# Designing an antibody Fv against secondary thiamine-phosphate synthase enzyme

The surface that the binder covers on secondary thiamine-phosphate synthase enzyme consists mostly of loops, bordered by helices and strands. One loop presents a leucine, a threonine and a tryptophan, along with backbone groups available for hydrogen bonding. Several acidic side chains lie around it.

Target sequence: MHYEFTVSTKSSEELIDITNNVEEVVQKSDTREGVCIVYIPHATAGIILNESADPNIKRDFLSALDRVIPRHAGYLHDRIDNNAHAHIKSAIVGSSVTIPLSDGHLGLGTWQAVMLCEFDGPRSRRRVVIKIIPASA

The binder is an antibody Fv with a heavy chain (HC) and a light chain (LC).

Starting design: VH: EVQLVESGGGLVQPGGSLRLSCAASGFTVYFKEMSWVRQAPGKGPEWVANIENFSDNTHYVDSVKGRFTISRDNAKNSLYLQMNSLRAEDTAVYYCARLATAKLFFDYWGQGTLVTVSS VL: DIQMTQSPSSLSASVGDRVTVTCRASEFISGVLNWYQQKPGKAPKVLIYAISKLQSGVPSRFSGSGSGTDFTLTISSLQPEDFATYYCQQLSKKGSTFGQGTKLEIK

A model of the two together, with the target as the first chain:
């Protein structure tokens, strides 16, 4: 089963909690058992499962990534689009997460949130793709 | 529709025991962290105990440790609070409350059940 | 245990007033700071979560701010339905603590 929604990003880099959007999709699917795949079809954005409740986690995540993968560190792709750091951050973070579905619910831990990672914003329409794969009877 | 319905409150003597129940509907109780929260007359809420989602790990406020036990019956989709060695200061309305995953606030509460501990 | 101290304990105000309630934690708390409204005979209802995020269906006259140990709930223009008791809450993996409350009464 295939679902999509879009997210607007407002900063060059930011983490956006999309847990509620994903939960709404799971509810619509009426799937009791299976797998929920959340996929970001963009080369300069990614997705993680982590804590959203403490804003310092989001800040520390971005600052730590920038310390390891700074902008303008002699990257050859910067000759073209000046965003090589965003491509590299996106590749390291990853484009998808896989979340179990049990009894019609996302199998998230209490402190986990689904967060879109923007590395090359702002963007008016970042696509989020959800595939739900029901378990065989 | 999410609903939480508490029962089992009543009048009990100091040192007595009481078991509270919370019947949940509209969601699977095992997939949410659940808490008991109490409110004494004229006072603010006091968190009492929780049970984590996807595990049997529990936590208690210090004033009830060793006297109260939170538990969950997944087959009945229900939460329980066994209260032993009750004291006058345990007198309160007891709520069953669900913690919203990721957002981390109590998004659904039952109507409450009154526990009165007096001699 | 983290203790949450609210001030004032009670407050009289008129419709249209700007109202501020404060909450102080006994030690640093990072992000899970919520504000609830409670009316007599009812369970608390969340207004603000994660310090400053407005819950769905809550009027925009409510706002939250703060960091570290000091937090504020603001009602920008008080309405008749806002007369209630307000509680702050911190939550951690070890448990949760509510403030003792602020009763907001009509003047």
């Amino acid at each position: 089963m295939h679902y999509e929604f879009t997210v607007s990003t407002k900063s060059s880099e930011e983490l956006i909690d999309i847990t509620n959007n994903v939960e709404e999709v799971v509810q619509k699917s009426d799937t009791r058992e299976g797998v929920c795949i959340v996929y970001i079809p963009h080369a300069t954005a990614g997705i993680i499962l982590n804590e959203s409740a403490d804003p310092n986690i989001k800040r520390d995540f971005l600052s730590a990534l920038d310390r390891v993968i700074p902008r303008h560190a002699g990257y050859l792709h910067d000759r073209i689009d000046n965003n090589a750091h965003a491509h590299i951050k996106s590749a390291i973070v990853g484009s998808s997460v896989t979340i179990p579905l049990s009894d019609g619910h996302l199998g998230l831990g209490t402190w986990q949130a689904v967060m879109l990672c923007e590395f090359d914003g702002p963007r008016s329409r970042r696509r989020v793709v959800i595939k739900i794969i029901p378990a065989s009877a | 529709e999410v609903q939480l319905v508490e029962s089992g409150g009543g009048l009990v003597q100091p040192g007595g025991s009481l078991r509270l129940s919370c019947a949940a509907s509209g969601f699977t109780v095992y997939f949410k962290e659940m808490s008991w929260v109490r409110q004494a007359p004229g006072k603010g809420p006091e968190w009492v105990a929780n049970i984590e989602n996807f595990s049997d790990n529990t936590h208690y406020v210090d004033s009830v440790k060793g006297r109260f036990t939170i538990s969950r019956d997944n087959a009945k989709n229900s939460l329980y609070l066994q209260m032993n060695s009750l004291r006058a200061e345990d007198t309160a309305v007891y709520y069953c409350a669900r913690l919203a995953t990721a957002k981390l606030f109590f998004d659904y509460w039952g109507q409450g059940t009154l526990v009165t501990v007096s001699s | 245990d983290i203790q949450m101290t609210q001030s004032p304990s009670s407050l009289s105000a008129s419709v249209g007033d700007r109202v501020t309630v404060t909450c102080r934690a006994s030690e640093f708390i990072s992000g899970v700071l919520n504000w609830y409204q409670q009316k007599p005979g009812k369970a608390p209802k969340v207004l603000i979560y994660a310090i400053s995020k407005l819950q769905s269906g809550v009027p925009s006259r409510f706002s939250g701010s703060g960091s570290g140990t000091d937090f504020t709930l603001t009602i920008s223009s008080l309405q008749p339905e806002d007369f209630a008791t307000y509680y702050c809450q911190q939550l951690s993996k070890k448990g949760s603590t509510f403030g003792q409350g602020t009763k907001l009464e009509i003047k």

Numbering runs sequentially along each chain. Binder residues carry HC or LC, and unprefixed residues belong to the target. At the start, CDR-H1 meets S102 and D103, CDR-H2 and CDR-H3 converge on L108 and T110, and the light chain gathers around W111.

All structures and binding effects here are computed, and none of these antibodies has been made or assayed. Each candidate is built on, and compared with, the best design so far, called the parent.

## Candidate 1: HC L104R, LC L91R and LC S92P

Two leucines become arginine and a serine becomes proline. In the parent, HC L104 rests against A53, T110 and W111, LC L91 also contacts W111, and LC S92 just grazes it.

Predicted affinity falls, and the parent stays. The candidate cannot be placed reliably on the target, so its contacts are unknown. Putting two positive charges in a nonpolar cluster is probably costly, though the proline could also distort CDR-L3.

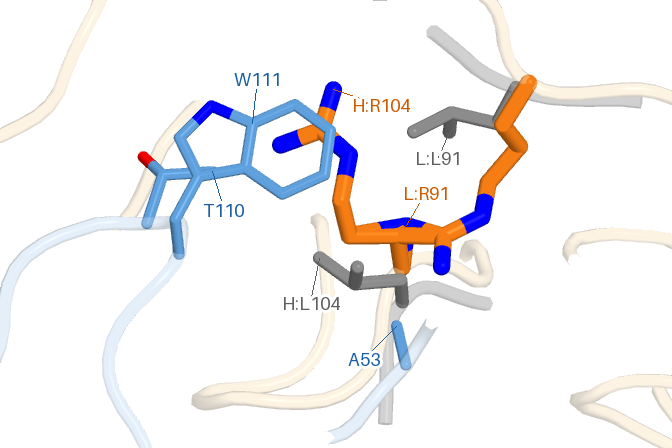
HC L104R and LC L91R are shown with old side chains in gray, new ones in orange, and target A53, T110 and W111 in blue. These views use one predicted model apiece and draw its polar contacts as dashes; a bond that most other predictions lack is treated as absent in the text.

## Candidate 2: HC L104I, LC G31S and LC V32Y

HC L104, against A53, T110 and W111, becomes its isomer isoleucine. LC G31, which skims A53, D54 and P55, becomes serine, while LC V32, a neighbor of W111, becomes tyrosine.

By the model, this candidate is less likely to bind, and it is dropped. No dependable arrangement of the complex emerges. Both LC changes add volume, so crowding is plausible, but the three effects cannot be separated.

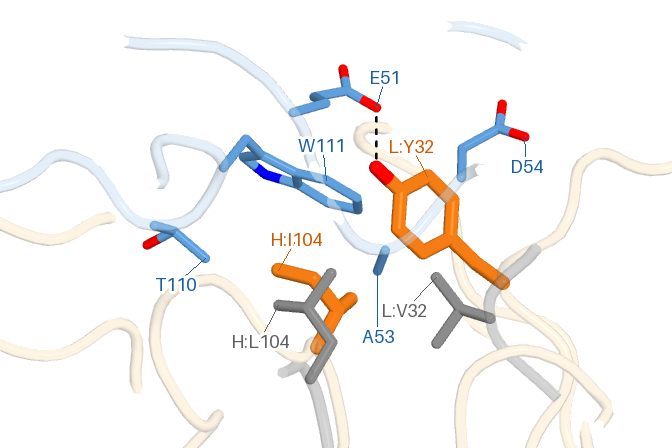
LC V32Y and HC L104I appear with target E51, A53, D54, T110 and W111.

## Candidate 3: HC N53Y

Tyrosine replaces HC N53 in CDR-H2, where the asparagine hydrogen-bonds to T110 and to the backbone of L108.

The change is predicted to be harmful and is not kept. Where the tyrosine would sit is uncertain. A compact amide can bond at close range to a loop, and a long aromatic side chain probably cannot reproduce that geometry.

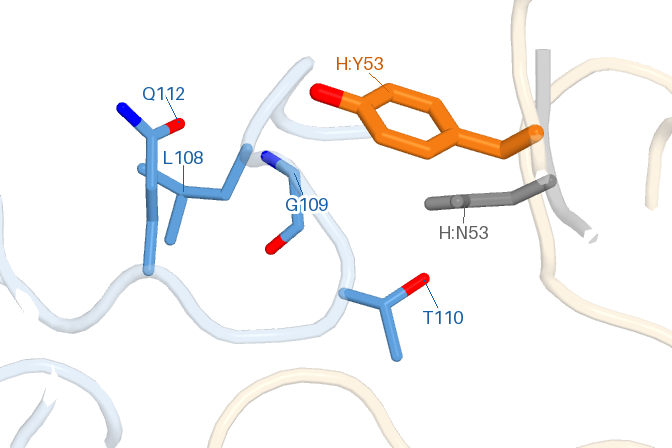
HC N53Y is drawn beside target L108, G109, T110 and Q112.

## Candidate 4: LC L91N

LC L91, which lies against W111 from CDR-L3, becomes asparagine, similar in shape but polar.

This candidate is inferior by the score, so the parent remains. Although no trustworthy structure results, the single change suggests that W111 prefers a nonpolar partner here. That reading also fits the arginine in candidate 1.

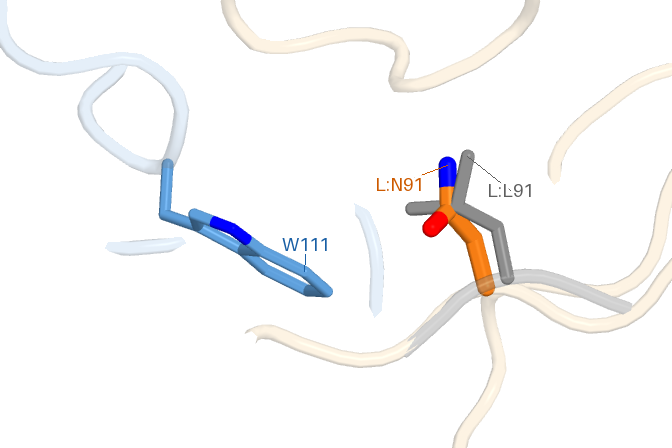
LC L91N is shown next to target W111.

## Candidate 5: HC T28S and HC L104F

HC T28, which touches and hydrogen-bonds to D103, loses a methyl group. HC L104 becomes phenylalanine in the space bounded by A53, T110 and W111.

The pair is predicted to destabilize the complex and is discarded. The binding geometry is unresolved. Serine retains the hydroxyl, so the larger ring is a reasonable suspect, but neither change is tested alone.

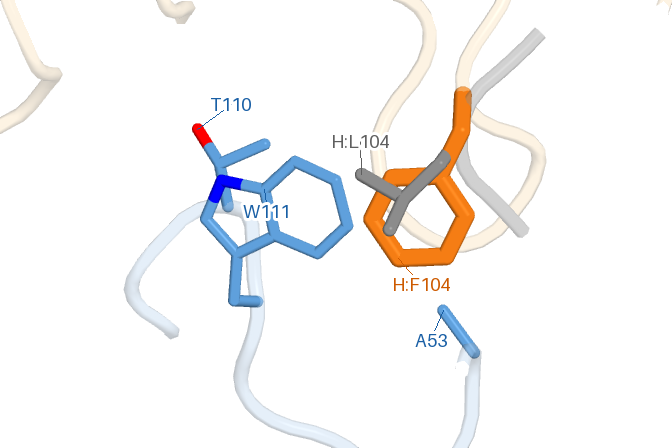
HC L104F appears among target A53, T110 and W111.

## Candidate 6: HC F31Y and HC L104P

HC F31, lying on S102 and D103, gains a hydroxyl. Proline replaces HC L104, the CDR-H3 contact to A53, T110 and W111.

Predicted affinity rises sharply, and this candidate becomes the parent. HC Y31 keeps the same partners, while HC P104 touches T110 and W111 but leaves A53. Elsewhere, HC E33 gains a hydrogen bond to T110, HC K103 a salt bridge with D17, and LC S30 a hydrogen bond to N56. HC T28 loses its packing against D103.

Proline restricts the backbone and may hold CDR-H3 in a shape that supports these polar contacts. The tyrosine may contribute too, so the gain belongs to the pair.

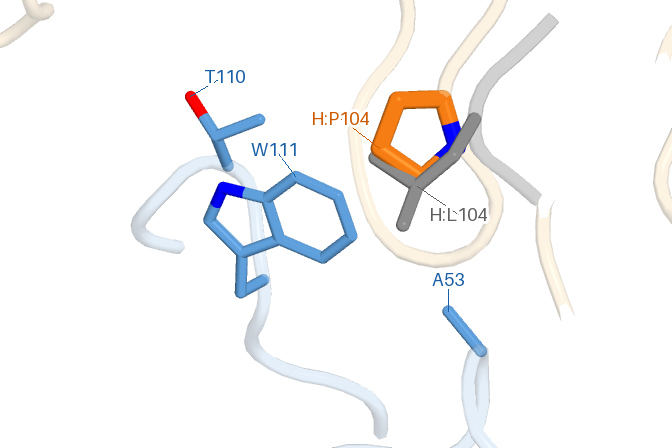
HC L104P is drawn with target A53, T110 and W111.

## Candidate 7: HC F54L

Leucine replaces HC F54, whose ring covers G107 from CDR-H2.

The change is predicted to be helpful and is carried forward. HC L54 still covers G107. The backbone hydrogen bond of HC T28 moves from D103 to H105, HC Y31 reaches H105, and HC N53 bonds to the T110 backbone. A smaller, nonaromatic side chain may let the neighboring loops settle more comfortably.

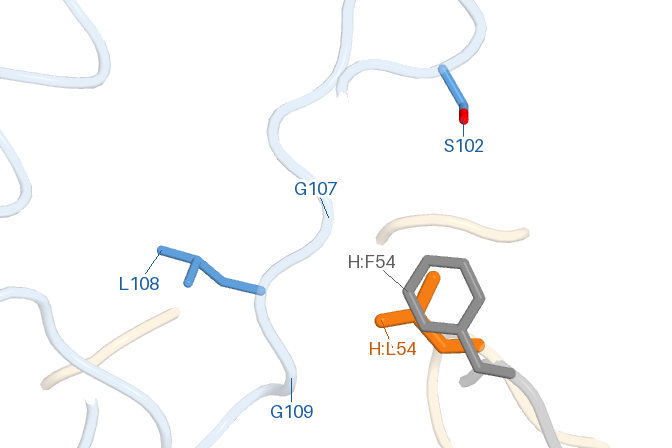
HC F54L is shown with target S102, G107, L108 and G109.

## Candidate 8: HC E33T and HC T101H

Both original residues engage T110: HC E33 through a hydrogen bond and HC T101 through packing. They become threonine and histidine, respectively.

The model makes this candidate far less likely to bind, and the parent stands. HC T33 still bonds to T110, while HC H101 contacts L108 and T110 and bonds to the backbones of G109 and Q112. However, HC A102 leaves T19 and HC P104 leaves T110. The histidine may displace CDR-H3, in which case its local gains come at the expense of the wider fit.

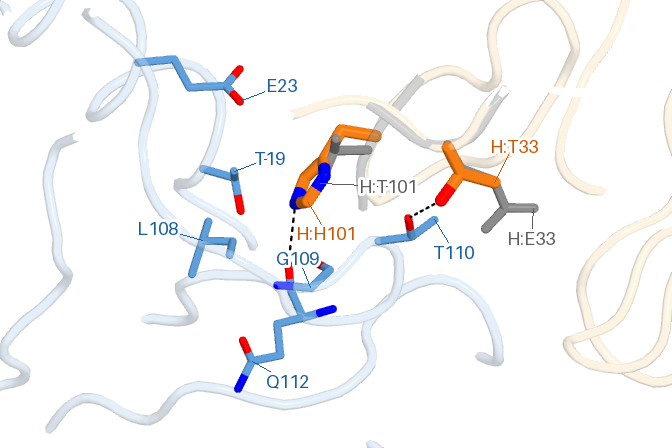
HC T101H and HC E33T appear with target T19, E23, L108, G109, T110 and Q112.

## Candidate 9: LC F28A

LC F28 in CDR-L1 has no lasting contact with the target and is trimmed to alanine.

Predicted affinity is essentially unchanged, and the parent is retained. Alanine makes no consistent contact either, suggesting that this side chain lies outside the working interface.

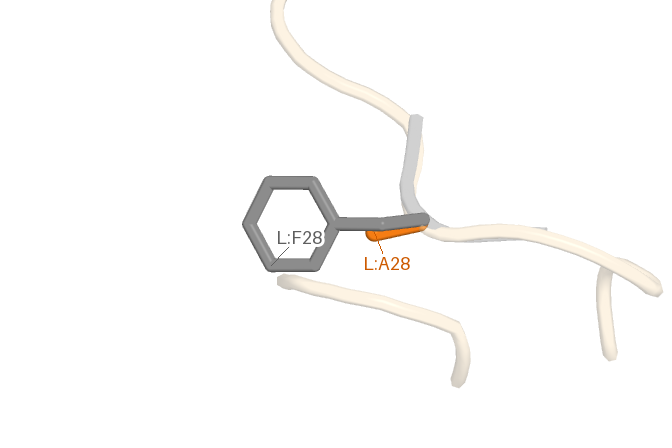
LC F28A is shown with no target residue near enough to draw.

## Candidate 10: HC A102Y, HC P104M and LC G31W

Three small residues grow. HC A102 fits against T19 and A113 and shares a backbone hydrogen bond with T110. HC P104 touches T110 and W111, and LC G31 brushes A53, D54 and P55.

Together the changes are predicted to destabilize the complex severely, and none is kept. The model finds no convincing placement. The extra bulk probably does not fit, and losing proline may also loosen CDR-H3.

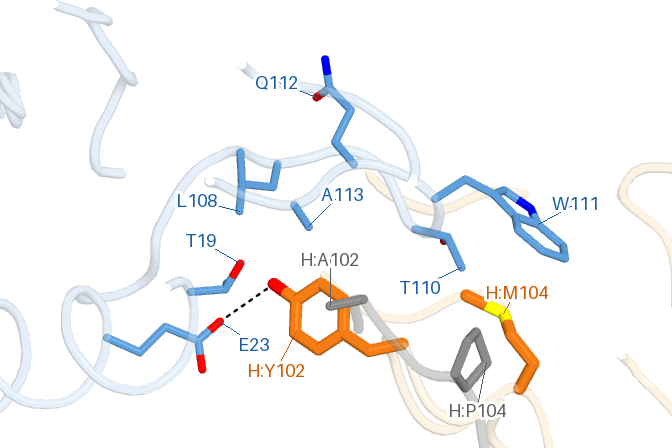
HC A102Y and HC P104M are drawn with target residues including T19, T110, W111 and A113.

## Candidate 11: HC Y31F, HC P104L and LC S92T

HC Y31, on S102 and H105, and HC P104, on T110 and W111, revert to their starting residues. LC S92, at the fringe of W111, becomes threonine.

Predicted affinity falls, so the parent stays. HC F31 adds D103 to its partners, HC L104 regains A53, and LC T92 remains marginal. The hydrogen bond from HC E33 to T110 disappears. This agrees with candidate 6 in favoring the tyrosine and proline pair, again without separating them.

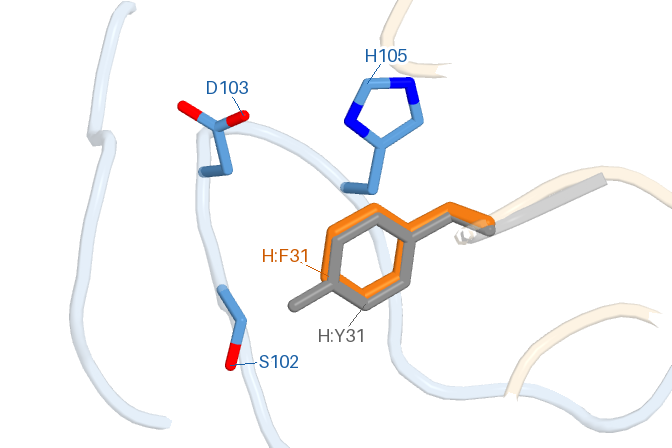
HC Y31F appears beside target S102, D103 and H105.

## Candidate 12: HC L54M, HC L99V and HC T101I

HC L54, over G107, becomes methionine. HC L99 and HC T101, both against T110, become valine and isoleucine.

Superior by the score, this candidate is the new parent. HC M54 spans G107 and L108, HC I101 contacts L108, and HC V99 only grazes T110. HC N53 loses its hydrogen bonds to T110. Better nonpolar coverage of L108 plausibly outweighs those losses, although no single change can take the credit.

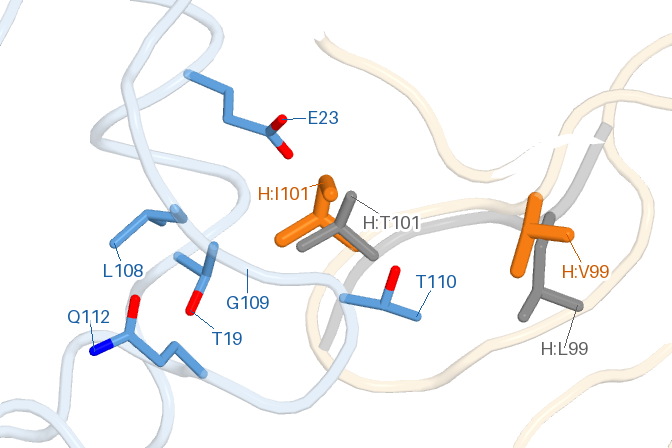
HC T101I and HC L99V are shown with target T19, E23, L108, G109, T110 and Q112.

## Candidate 13: HC I101T, HC K103S and HC P104L

HC I101, on L108, returns to threonine, and HC P104, on T110 and W111, returns to leucine. Serine replaces HC K103, which forms a salt bridge with D17 but also sits near the positive K58.

The combination is predicted to be harmful and is set aside. HC T101 touches L108 and T110, HC L104 touches A53 and W111, and HC S103 scarcely reaches N20. LC S30 loses its hydrogen bonds to D54 and N56. Losing these bonds and the salt bridge probably contributes.

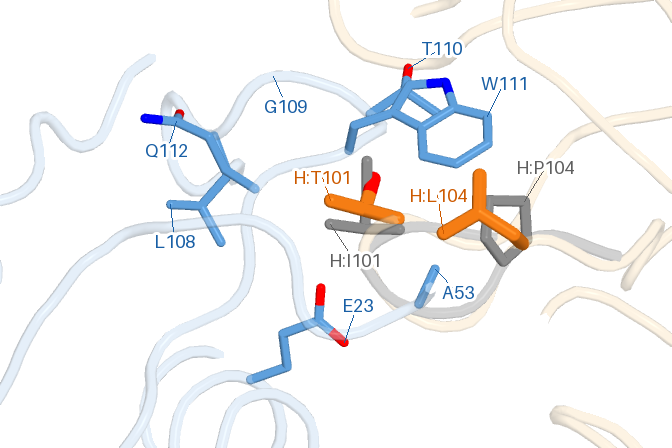
HC I101T and HC P104L appear with target residues including A53, L108, T110 and W111.

## Candidate 14: HC T28I and HC K103M

Two polar side chains become nonpolar. HC T28 hydrogen-bonds to D103 and, through its backbone, to H105, while HC K103 pairs with D17.

Binding is less likely by the model, and the parent is kept. HC I28 touches D103 and bonds to it through the backbone, HC M103 lies against S52 and A53, and HC Y31 loses H105. Methionine has much of lysine's length but no charge, so the result is consistent with a useful salt bridge. The CDR-H1 change may also matter.

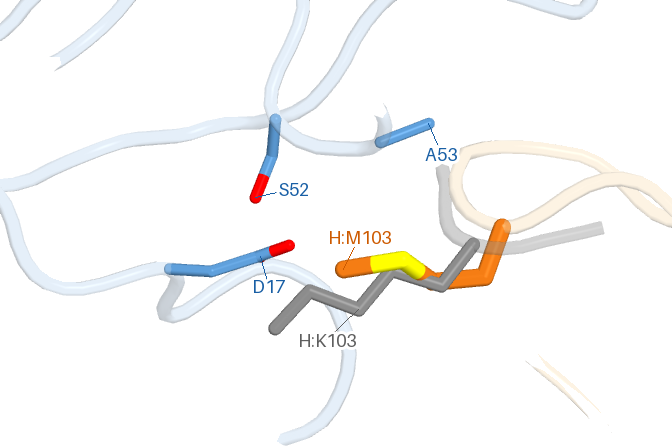
HC K103M is drawn with target D17, S52 and A53.

## Candidate 15: HC N53S, HC M54F and HC K103S

Serines replace HC N53, bonded to the L108 backbone, and HC K103, paired with D17. HC M54, across G107 and L108, returns to phenylalanine.

Predicted affinity falls steeply, and the changes are discarded. HC S53 only brushes G109 and T110, HC F54 covers G107 alone, and HC S103 has no regular partner. CDR-H1 also shifts from H105 toward D103. Weakening the hold on L108 while releasing D17 is a likely explanation.

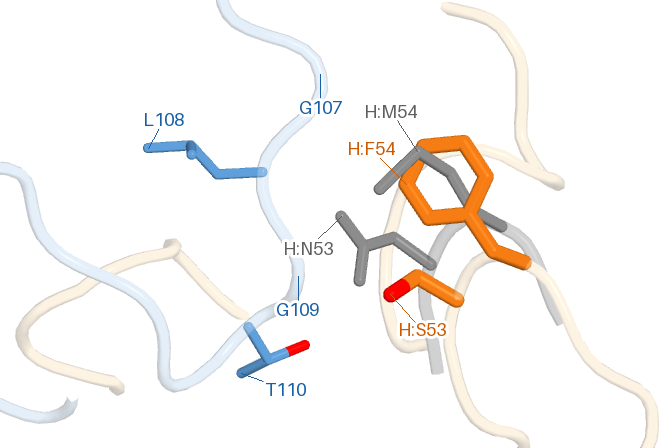
HC M54F and HC N53S are shown along target G107, L108, G109 and T110.

## Candidate 16: HC I101T, HC A102G and LC S30Y

HC I101, on L108, becomes threonine, and HC A102 loses the methyl group that meets T19 and A113. Tyrosine replaces LC S30, which hydrogen-bonds to D54 and N56.

This candidate is far inferior by the score and is not adopted. HC T101 contacts T110 instead of L108. HC G102 keeps the backbone bond to T110 but loses the packing, and LC Y30 touches D54 and N56 without hydrogen bonding. Each loss may contribute, as may glycine's flexibility.

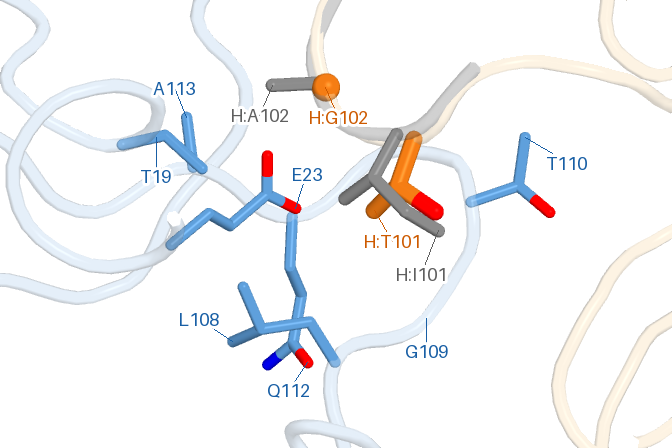
HC A102G and HC I101T appear with target residues including T19, L108, T110 and A113.

## The resulting design

The best design is candidate 12, which is far more likely to bind than the start, by the model. It carries HC F31Y, HC F54M, HC L99V, HC T101I and HC L104P, with an unchanged light chain, and its interface is modelled with confidence.

Final sequence: VH: EVQLVESGGGLVQPGGSLRLSCAASGFTVYYKEMSWVRQAPGKGPEWVANIENMSDNTHYVDSVKGRFTISRDNAKNSLYLQMNSLRAEDTAVYYCARVAIAKPFFDYWGQGTLVTVSS VL: DIQMTQSPSSLSASVGDRVTVTCRASEFISGVLNWYQQKPGKAPKVLIYAISKLQSGVPSRFSGSGSGTDFTLTISSLQPEDFATYYCQQLSKKGSTFGQGTKLEIK

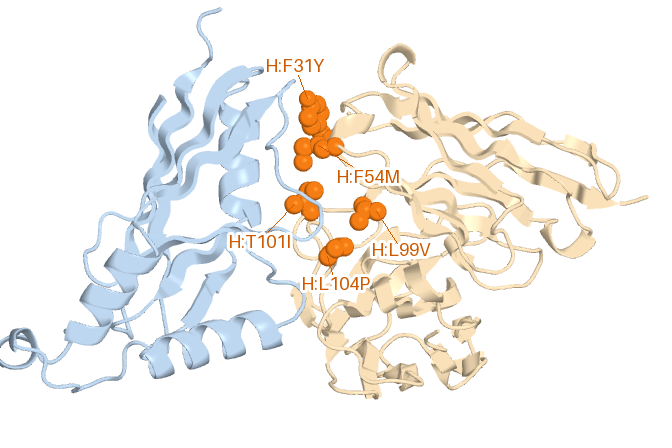
The whole final complex shows the target in pale blue, the binder in pale orange, and side chains that differ from the start as orange spheres.

## What this target wants from a binder

The predictions favor a close, largely nonpolar fit around the loop from G107 to W111. Nonaromatic hydrophobic side chains, HC M54 and HC I101, cover L108. The small HC A102 fits against T19 and A113 while its backbone bonds to T110. HC P104, LC V32, LC L91 and LC K93 surround W111. The largest predicted gain comes from HC P104 together with HC Y31, whose ring lies on S102 and H105.

Around this core, the favored design has compact hydrogen-bonding groups: HC T28 for D103, HC N53 for the L108 backbone, and LC S30 for D54 and N56. The carboxylate of HC E33 bonds to T110, and the positive HC K103 and LC K93 pair with D17 and E51, respectively.

Single changes argue against tyrosine at HC 53, a polar residue at LC 91 and phenylalanine at HC 54. Combined changes argue, less directly, against removing the charge at HC 103, resizing HC A102, or adding bulky rings at HC 101, HC 104 and LC 30 to 32. Extra contacts at one position are not enough, since the predictions favor side chains that also leave the surrounding loops well seated.